Scientist: Which surface does this 88-residue minibinder cover on its target, a nucleotidyltransferase domain-containing protein from Tychonema bourrellyi?

The target sequence is: MCEFEHLTSQIINNFGSELVAVLGYGSRINNRKAVDAFSDYDITVVFSDYPNNHFPDLPIYADVTMVFLSEIELTGVELFRLDGHGAYYLYVLAHAVALYGSNPFSNFAARLDTDSVNMSLREQIVAYCWKLQRIVIQPQTNRKWRDIRKYSLRMAQNYYFLVKGICCEVFWDLSYVECVAELCKVLILEDKFASYLIKSAQYPERLEIKEVLEYAALLKAKVAIKDG

The starting binder is: GALSIGGLSYKETFDKITEFLMDHFKKKYGVEELDQETRDDVLLLVAAIFVSVRNKEELRAALQDIKKDHNIDEEDFQNLLRDLFGDN

This is the structural model for those sequences.
Amino acid sequence: MCEFEHLTSQIINNFGSELVAVLGYGSRINNRKAVDAFSDYDITVVFSDYPNNHFPDLPIYADVTMVFLSEIELTGVELFRLDGHGAYYLYVLAHAVALYGSNPFSNFAARLDTDSVNMSLREQIVAYCWKLQRIVIQPQTNRKWRDIRKYSLRMAQNYYFLVKGICCEVFWDLSYVECVAELCKVLILEDKFASYLIKSAQYPERLEIKEVLEYAALLKAKVAIKDG
Amino acid sequence: GALSIGGLSYKETFDKITEFLMDHFKKKYGVEELDQETRDDVLLLVAAIFVSVRNKEELRAALQDIKKDHNIDEEDFQNLLRDLFGDN
Repeated sequence: MCEFEHLTSQIINNFGSELVAVLGYGSRINNRKAVDAFSDYDITVVFSDYPNNHFPDLPIYADVTMVFLSEIELTGVELFRLDGHGAYYLYVLAHAVALYGSNPFSNFAARLDTDSVNMSLREQIVAYCWKLQRIVIQPQTNRKWRDIRKYSLRMAQNYYFLVKGICCEVFWDLSYVECVAELCKVLILEDKFASYLIKSAQYPERLEIKEVLEYAALLKAKVAIKDG
Repeated sequence: GALSIGGLSYKETFDKITEFLMDHFKKKYGVEELDQETRDDVLLLVAAIFVSVRNKEELRAALQDIKKDHNIDEEDFQNLLRDLFGDN
């Protein structure tokens, strides 16, 4: 919490009255069990329109995203995209902690239609498949293996939401392993995907590139949308 | 293939075994709460069993191995088996 307050103060000092809100989310804001040395401080800065001032220099561990309400008004909620995220991301922001101002998305979950949320979940699964394809070619580091585990889990969680309905908060208080166990218990995954997730949670550094790419491609294929 | 045992759902069976093992380790270590590493180890153990076993006889055999490996009290273990399989 102290670091969130520090980052928020820097943002407030720089933008002043241009800010609508500063929202905290992710593992560090909620004291989630999944917090580790690689966990960022996830912040969304909300403006009514584009700001005039330069963004302050923030530490690299601050994962900052900007949202402009004017763009949501112009494009509509269903077409909203933020870092490749769509309506699903606004659903997540509805549960964010207001570090400054008021959370303008707090009622958005009830306003989003199921088709828009499901499309966003499919887009997220495709996006994580692409992230896995990119990361497997990176140098061998603890960060690489941690991210492979995280992206693999995120694909399965988004698939779970697509099949069972959106309920992101089910996983928010869980460790990576607890999330894998929850996915295994609900029997929505074929044994090969469950086995992959268990291995990725336990020994991500022992995964072969082929295993990672096959998991990503096959899970993506299960949610592929065919044109009519 | 979902594993359905003694009228319990797959999820209920998973959770019951998990709670049993966590309670065992709490007593063994004299703590009210297990650290996250130990909790995670128990969850992965149970998840691996459920992915690998095909029927209740294989599950029973896997549980016998766990009882031996962790010196689980015989009476506690038999109570678990009754809860899971309905044995007398």

Colleague: A mostly helical patch. The target's Val177, Ala181, Ala194 and Ile198 offer nonpolar surface, while its Lys33, Ser175, Glu178 and Lys185 offer charges and hydrogen bonds. The binder's first helix lies against Lys185, and its second spans most of the patch. All structures and binding outcomes here are computed, not measured.

Scientist: Does L44M, in the binder's second helix, leave affinity intact?

Colleague: Yes, predicted affinity holds, and the parent sequence stays. Leu44 rests on the target's Val177 and Gln202, and methionine also reaches Val180, Ala181 and Ile198. Other contacts shift, with the binder's Phe14 leaving Ala181 and its Val51 trading Ile198 for Asp191, so gains and losses may cancel.

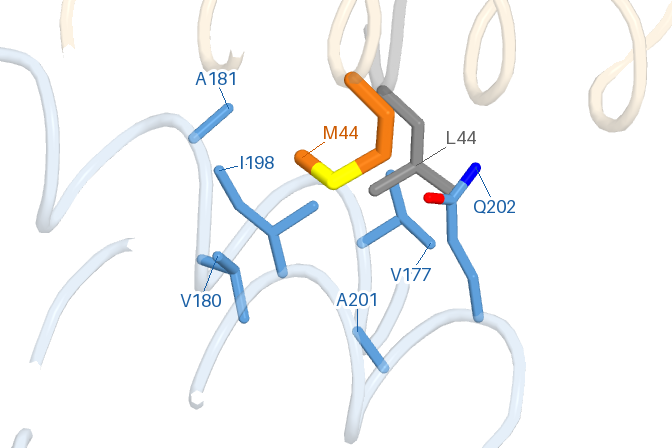
L44M near target Val177, Ile198 and Gln202, with the old side chain gray, the new one orange and target residues blue. Each close-up shows one of several predicted models, with close polar atoms joined by dashes; a bond that most other predictions lack is treated as absent in the text.

Scientist: True or false: a D40S mutant, in the same helix, would outperform the parent sequence.

Colleague: False, it is predicted to underperform. Asp40 hydrogen-bonds to the target's Ser175 and touches Val177, despite sitting near the like-charged Glu178. With serine, no reliable binding arrangement emerges. The shorter side chain may not reach Ser175.

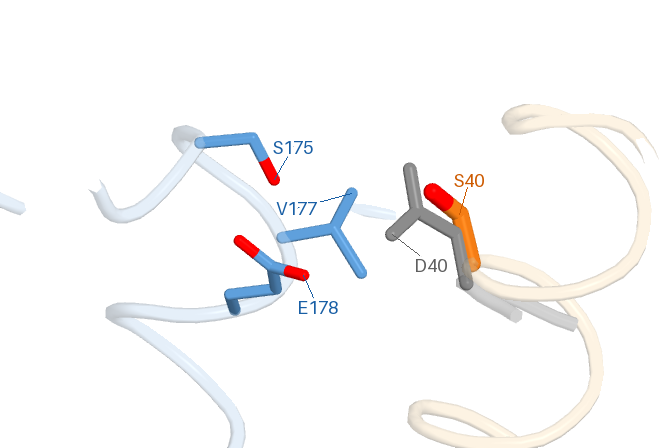
D40S with target Ser175, Val177 and Glu178.

Scientist: Does L43Q, a turn further along, do anything to binding at all?

Colleague: Yes, it weakens predicted binding. Leu43 lies against the target's Glu178 and Ala181, and the mutant cannot be placed with confidence. A polar amide is probably a poor cover for alanine's methyl group and glutamate's carbon stem.

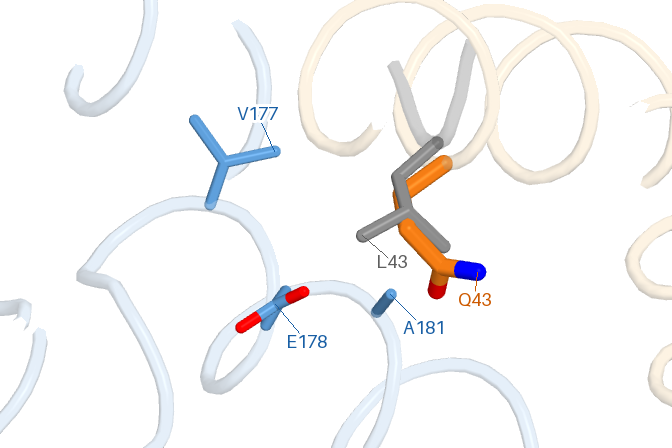
L43Q with target Val177, Glu178 and Ala181.

Scientist: If the parent sequence acquires L44F, which way would binding move?

Colleague: Downward, by the prediction, and the docking becomes uncertain. Since leucine and methionine both fit beside the target's Val177 and Gln202, the trouble may be the broad, rigid ring.

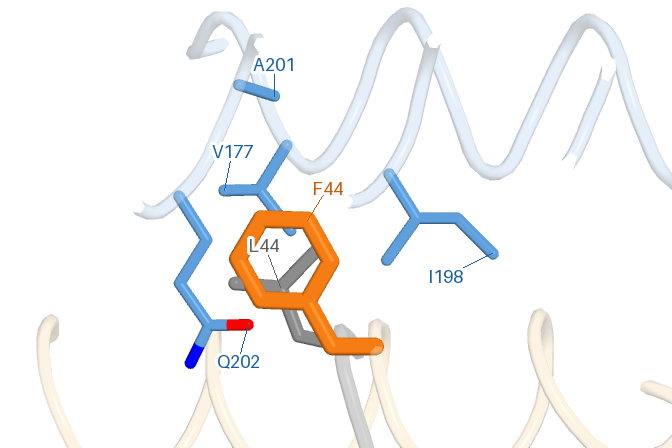
L44F with target Val177, Ile198 and Gln202.

Scientist: Is affinity intact after A47M, also in the second helix?

Colleague: Predicted affinity actually rises sharply, and this mutant becomes the parent sequence. Ala47 touches only the target's Ile198, whereas methionine extends to Val180, Ala181 and Cys184 too. The binder's Val51 slips off Ile198, but the long, flexible side chain seems to fill a nonpolar hollow that alanine leaves empty.

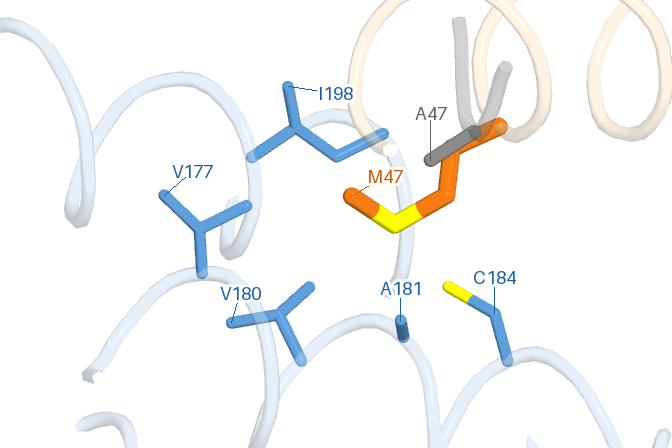
A47M with target Val180, Ala181, Cys184 and Ile198.

Scientist: True or false: Y10D, in the first helix, would beat this parent sequence.

Colleague: False, they are predicted to tie, so the edit is left behind. Tyr10 leans on the target's Lys185, while aspartate finds no lasting partner despite its opposite charge. The tyrosine's contact apparently contributes little.

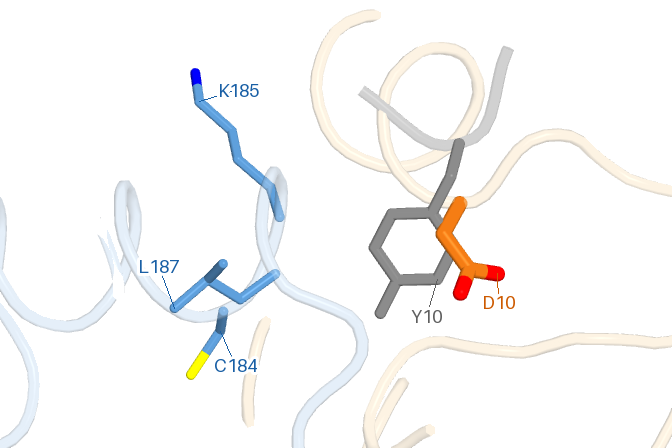
Y10D with target Cys184, Lys185 and Leu187.

Scientist: What do K11A and D15Q in the first helix, plus D40A in the second, do to binding?

Colleague: They weaken it greatly in the prediction, leaving no dependable complex. In the parent sequence, Lys11 touches the target's like-charged Lys185, Asp15 forms a salt bridge with that lysine, and Asp40 bonds to Ser175. Glutamine cannot form the salt bridge, nor alanine the hydrogen bond, but the blame can't be divided.

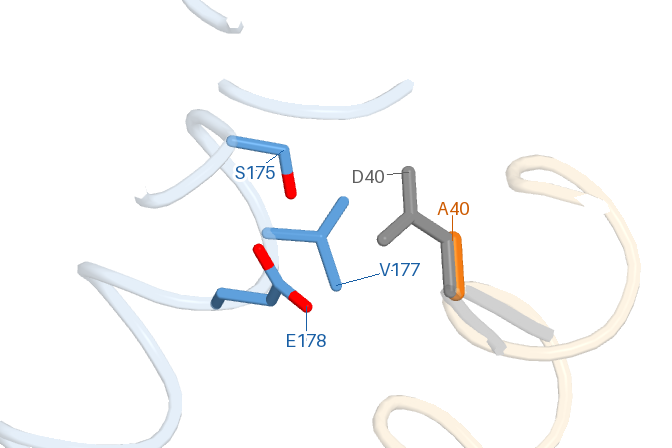
D40A with target Ser175, Val177 and Glu178, the mutant overlaid on the earlier design's pose.

Scientist: Suppose the parent sequence acquires Y10H. Where does binding go?

Colleague: Upward, as modelled, and the edit is carried forward. Histidine keeps tyrosine's contact with the target's Lys185 and adds a hydrogen bond to the backbone of Cys184. The backbone of the binder's Gly1 also bonds to the target's Asp191. A compact ring with hydrogen-bonding nitrogens may suit this spot better than tyrosine or aspartate.

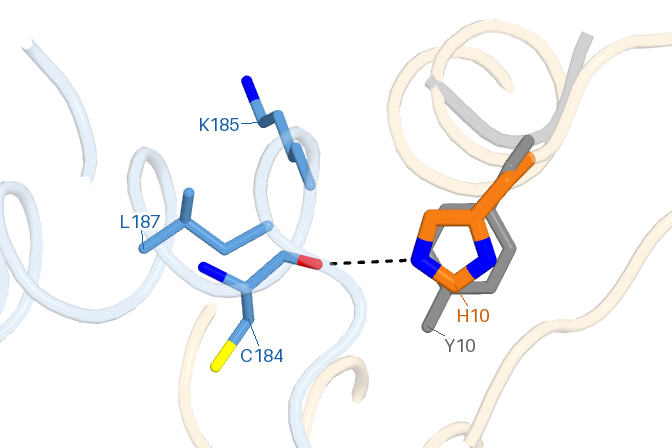
Y10H with target Cys184, Lys185 and Leu187.

Scientist: Does affinity survive K11L and F14Y in the first helix, with R39K in the second?

Colleague: No, predicted affinity drops. Leu11 still touches the target's Lys185, as does Tyr14, but the latter loses phenylalanine's contact with Ala181. Arg39's salt bridge to the target's Glu178 dwindles to a graze with lysine, and the binder's His10 leaves Lys185. Any of these losses could contribute.

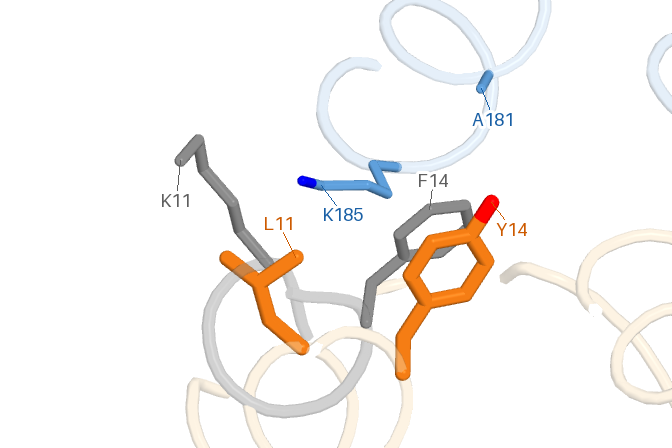
F14Y and K11L with target Ala181 and Lys185.

Scientist: True or false: A2G, in the binder's opening loop, would outperform the parent sequence.

Colleague: False, the computed result is a tie, and alanine stays. Its methyl group rests on the target's Ile188, which glycine only brushes. That contact seems dispensable.

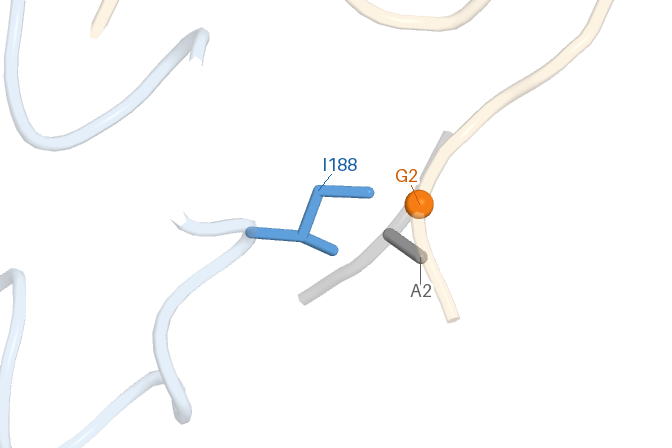
A2G with target Ile188.

Scientist: Does G1Y, next door, affect binding?

Colleague: Not really, it is predicted to be neutral and isn't kept. Gly1's backbone hydrogen bond to the target's Asp191 gives way to tyrosine lying against that residue, perhaps an even trade.

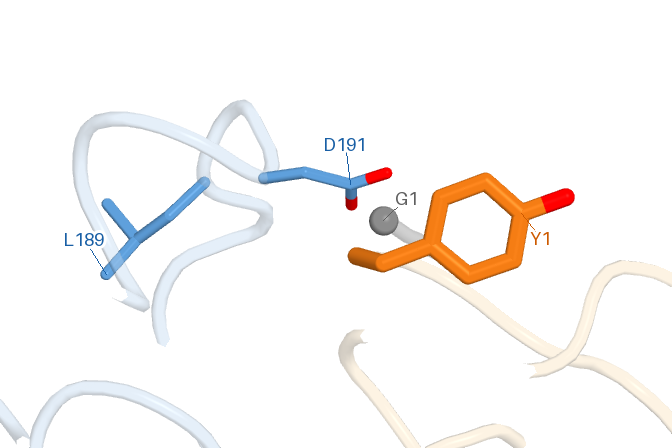
G1Y with target Leu189 and Asp191.

Scientist: Which direction would binding take with F14T, R39D and L43A together?

Colleague: Steeply downward, the prediction says, with no trustworthy placement. Phe14 and Leu43 both cover the target's Ala181, and their replacements are much smaller. Aspartate at 39 also puts a negative charge where arginine pairs with the target's Glu178. Each is a plausible cause, but none is isolated.

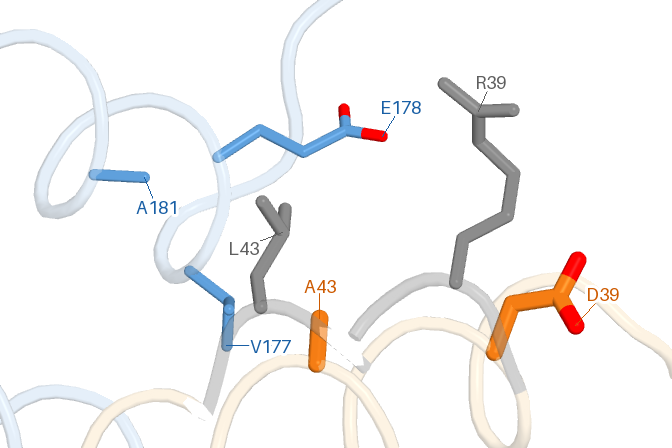
L43A and R39D with target Val177, Glu178 and Ala181.

Scientist: Do F14L, D15Y and D40S together leave affinity intact?

Colleague: No, predicted affinity falls a long way, and how the mutant docks is unclear. It gives up the aromatic ring against the target's Ala181 and Lys185, the charge that pairs with Lys185, and the aspartate that bonds to Ser175. Those losses may compound.

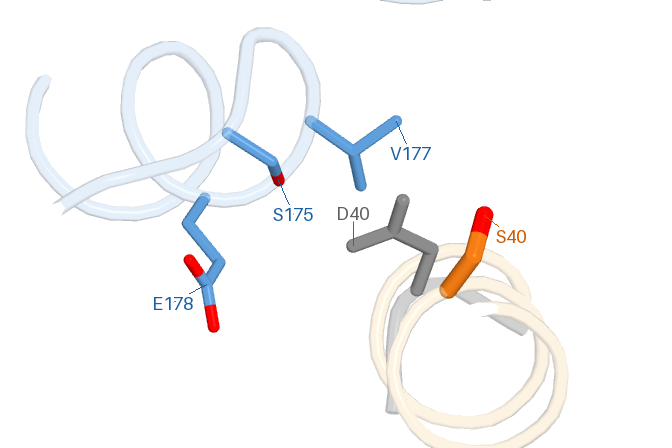
D40S with target Ser175, Val177 and Glu178, the mutant overlaid on the earlier design's pose.

Scientist: True or false: D40S alone would improve the parent sequence, now that it carries Met47 and His10.

Colleague: False, it is again predicted to underperform, though this time the complex holds together. Serine still touches the target's Val177 but loses the Ser175 bond, and the binder's Gln36 lets go of Lys33 and no longer rests on Ser175. New contacts from the binder's Ala2 and His10 to Leu187 don't compensate. Asp40 seems to steady this polar corner.

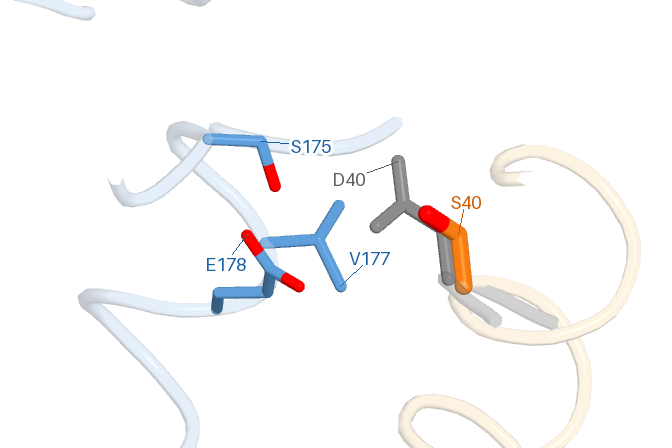
D40S with target Ser175, Val177 and Glu178.

Scientist: Does V51M, further along the second helix, make any difference?

Colleague: Not really, modelled binding is level, so valine stays. It only skims the target's Asp191, Ala194, Ser195 and Ile198, while methionine settles against the last three. The contacts don't explain why that brings no gain.

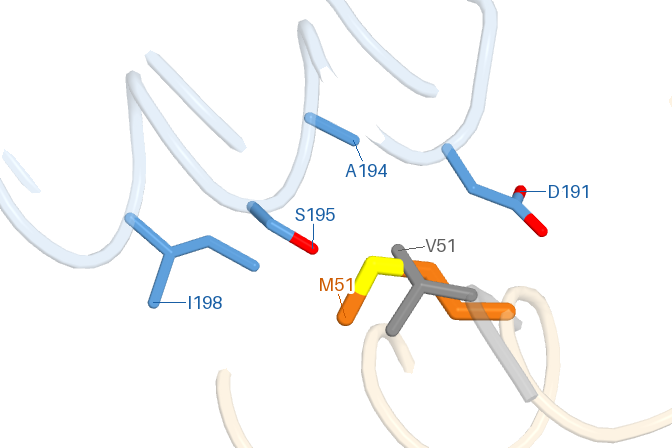
V51M with target Asp191, Ala194, Ser195 and Ile198.

Scientist: And if the parent sequence acquires G6N, in the opening loop, where would binding move?

Colleague: Probably nowhere; the prediction stays flat and the edit is dropped. Neither glycine nor asparagine makes lasting contact with the target.

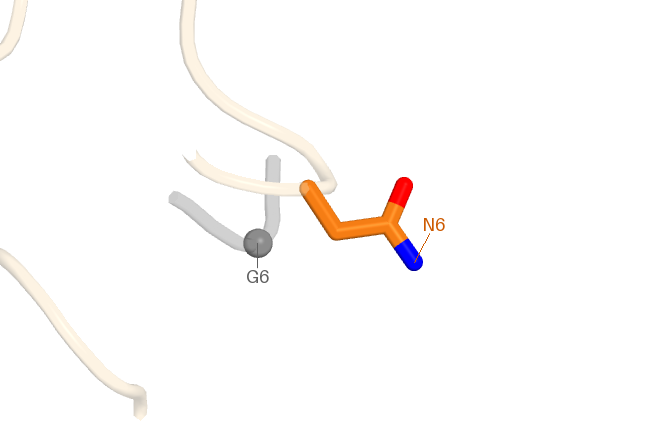
G6N, with no target residue close enough to be drawn.

Scientist: Is affinity intact with K11A and T13I in the first helix, plus V51L in the second?

Colleague: Predicted affinity actually increases, and all three edits are kept. Ala11 still touches the target's Lys185 without lysine's like charge, which may relieve repulsion. Leu51 rests on the target's Asp191, which valine only skims. Position 13 has no steady contact before or after, though isoleucine might affect the binder's own fold. No single edit can take the credit.

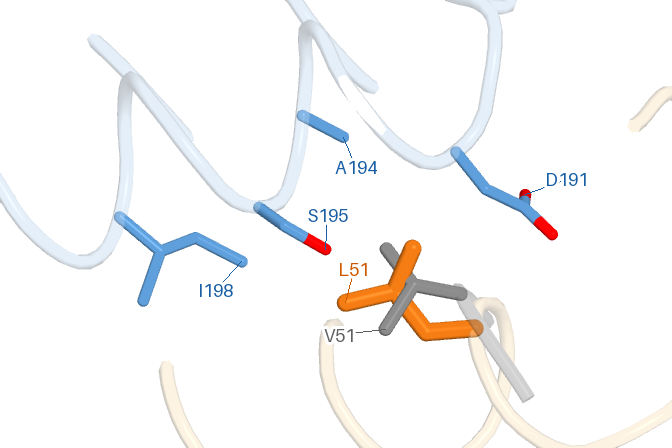
V51L with target Asp191, Ala194, Ser195 and Ile198.

Scientist: Which design comes out best overall?

Colleague: That last mutant, carrying Y10H, K11A, T13I, A47M and V51L. It is predicted to bind far better than the start, with a confidently modelled interface.

Its sequence is: GALSIGGLSHAEIFDKITEFLMDHFKKKYGVEELDQETRDDVLLLVMAIFLSVRNKEELRAALQDIKKDHNIDEEDFQNLLRDLFGDN

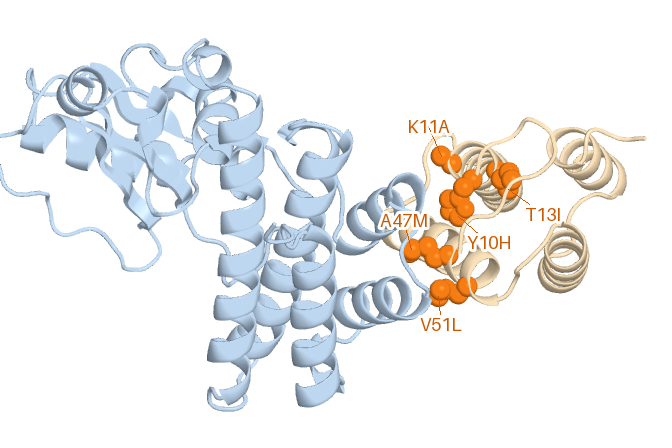
The whole final complex, with the target pale blue, the binder pale orange and side chains that differ from the start as orange spheres.

Scientist: So what does this target want from a binder?

Colleague: The predictions favor a nonpolar center with polar partners around it. Methionine at binder position 47, against the target's Val180, Ala181, Cys184 and Ile198, gives the largest gain. Beside it, they favor leucine at 43, leucine or methionine at 44, and aspartate at 40 for the target's Ser175. Histidine does best of the residues tried at 10, near the target's Lys185, although its bond to Cys184 is not evident in the final model.

The binder's Phe14, Asp15 and Arg39 look worth keeping for the target's Ala181, Lys185 and Glu178, though they are only changed in combinations. Ala11, Ile13 and Leu51 are likewise favored only as a group, while positions 1, 2 and 6 tolerate the edits tried. The predictions argue against glutamine at 43, phenylalanine at 44, and shortening Asp40 to serine.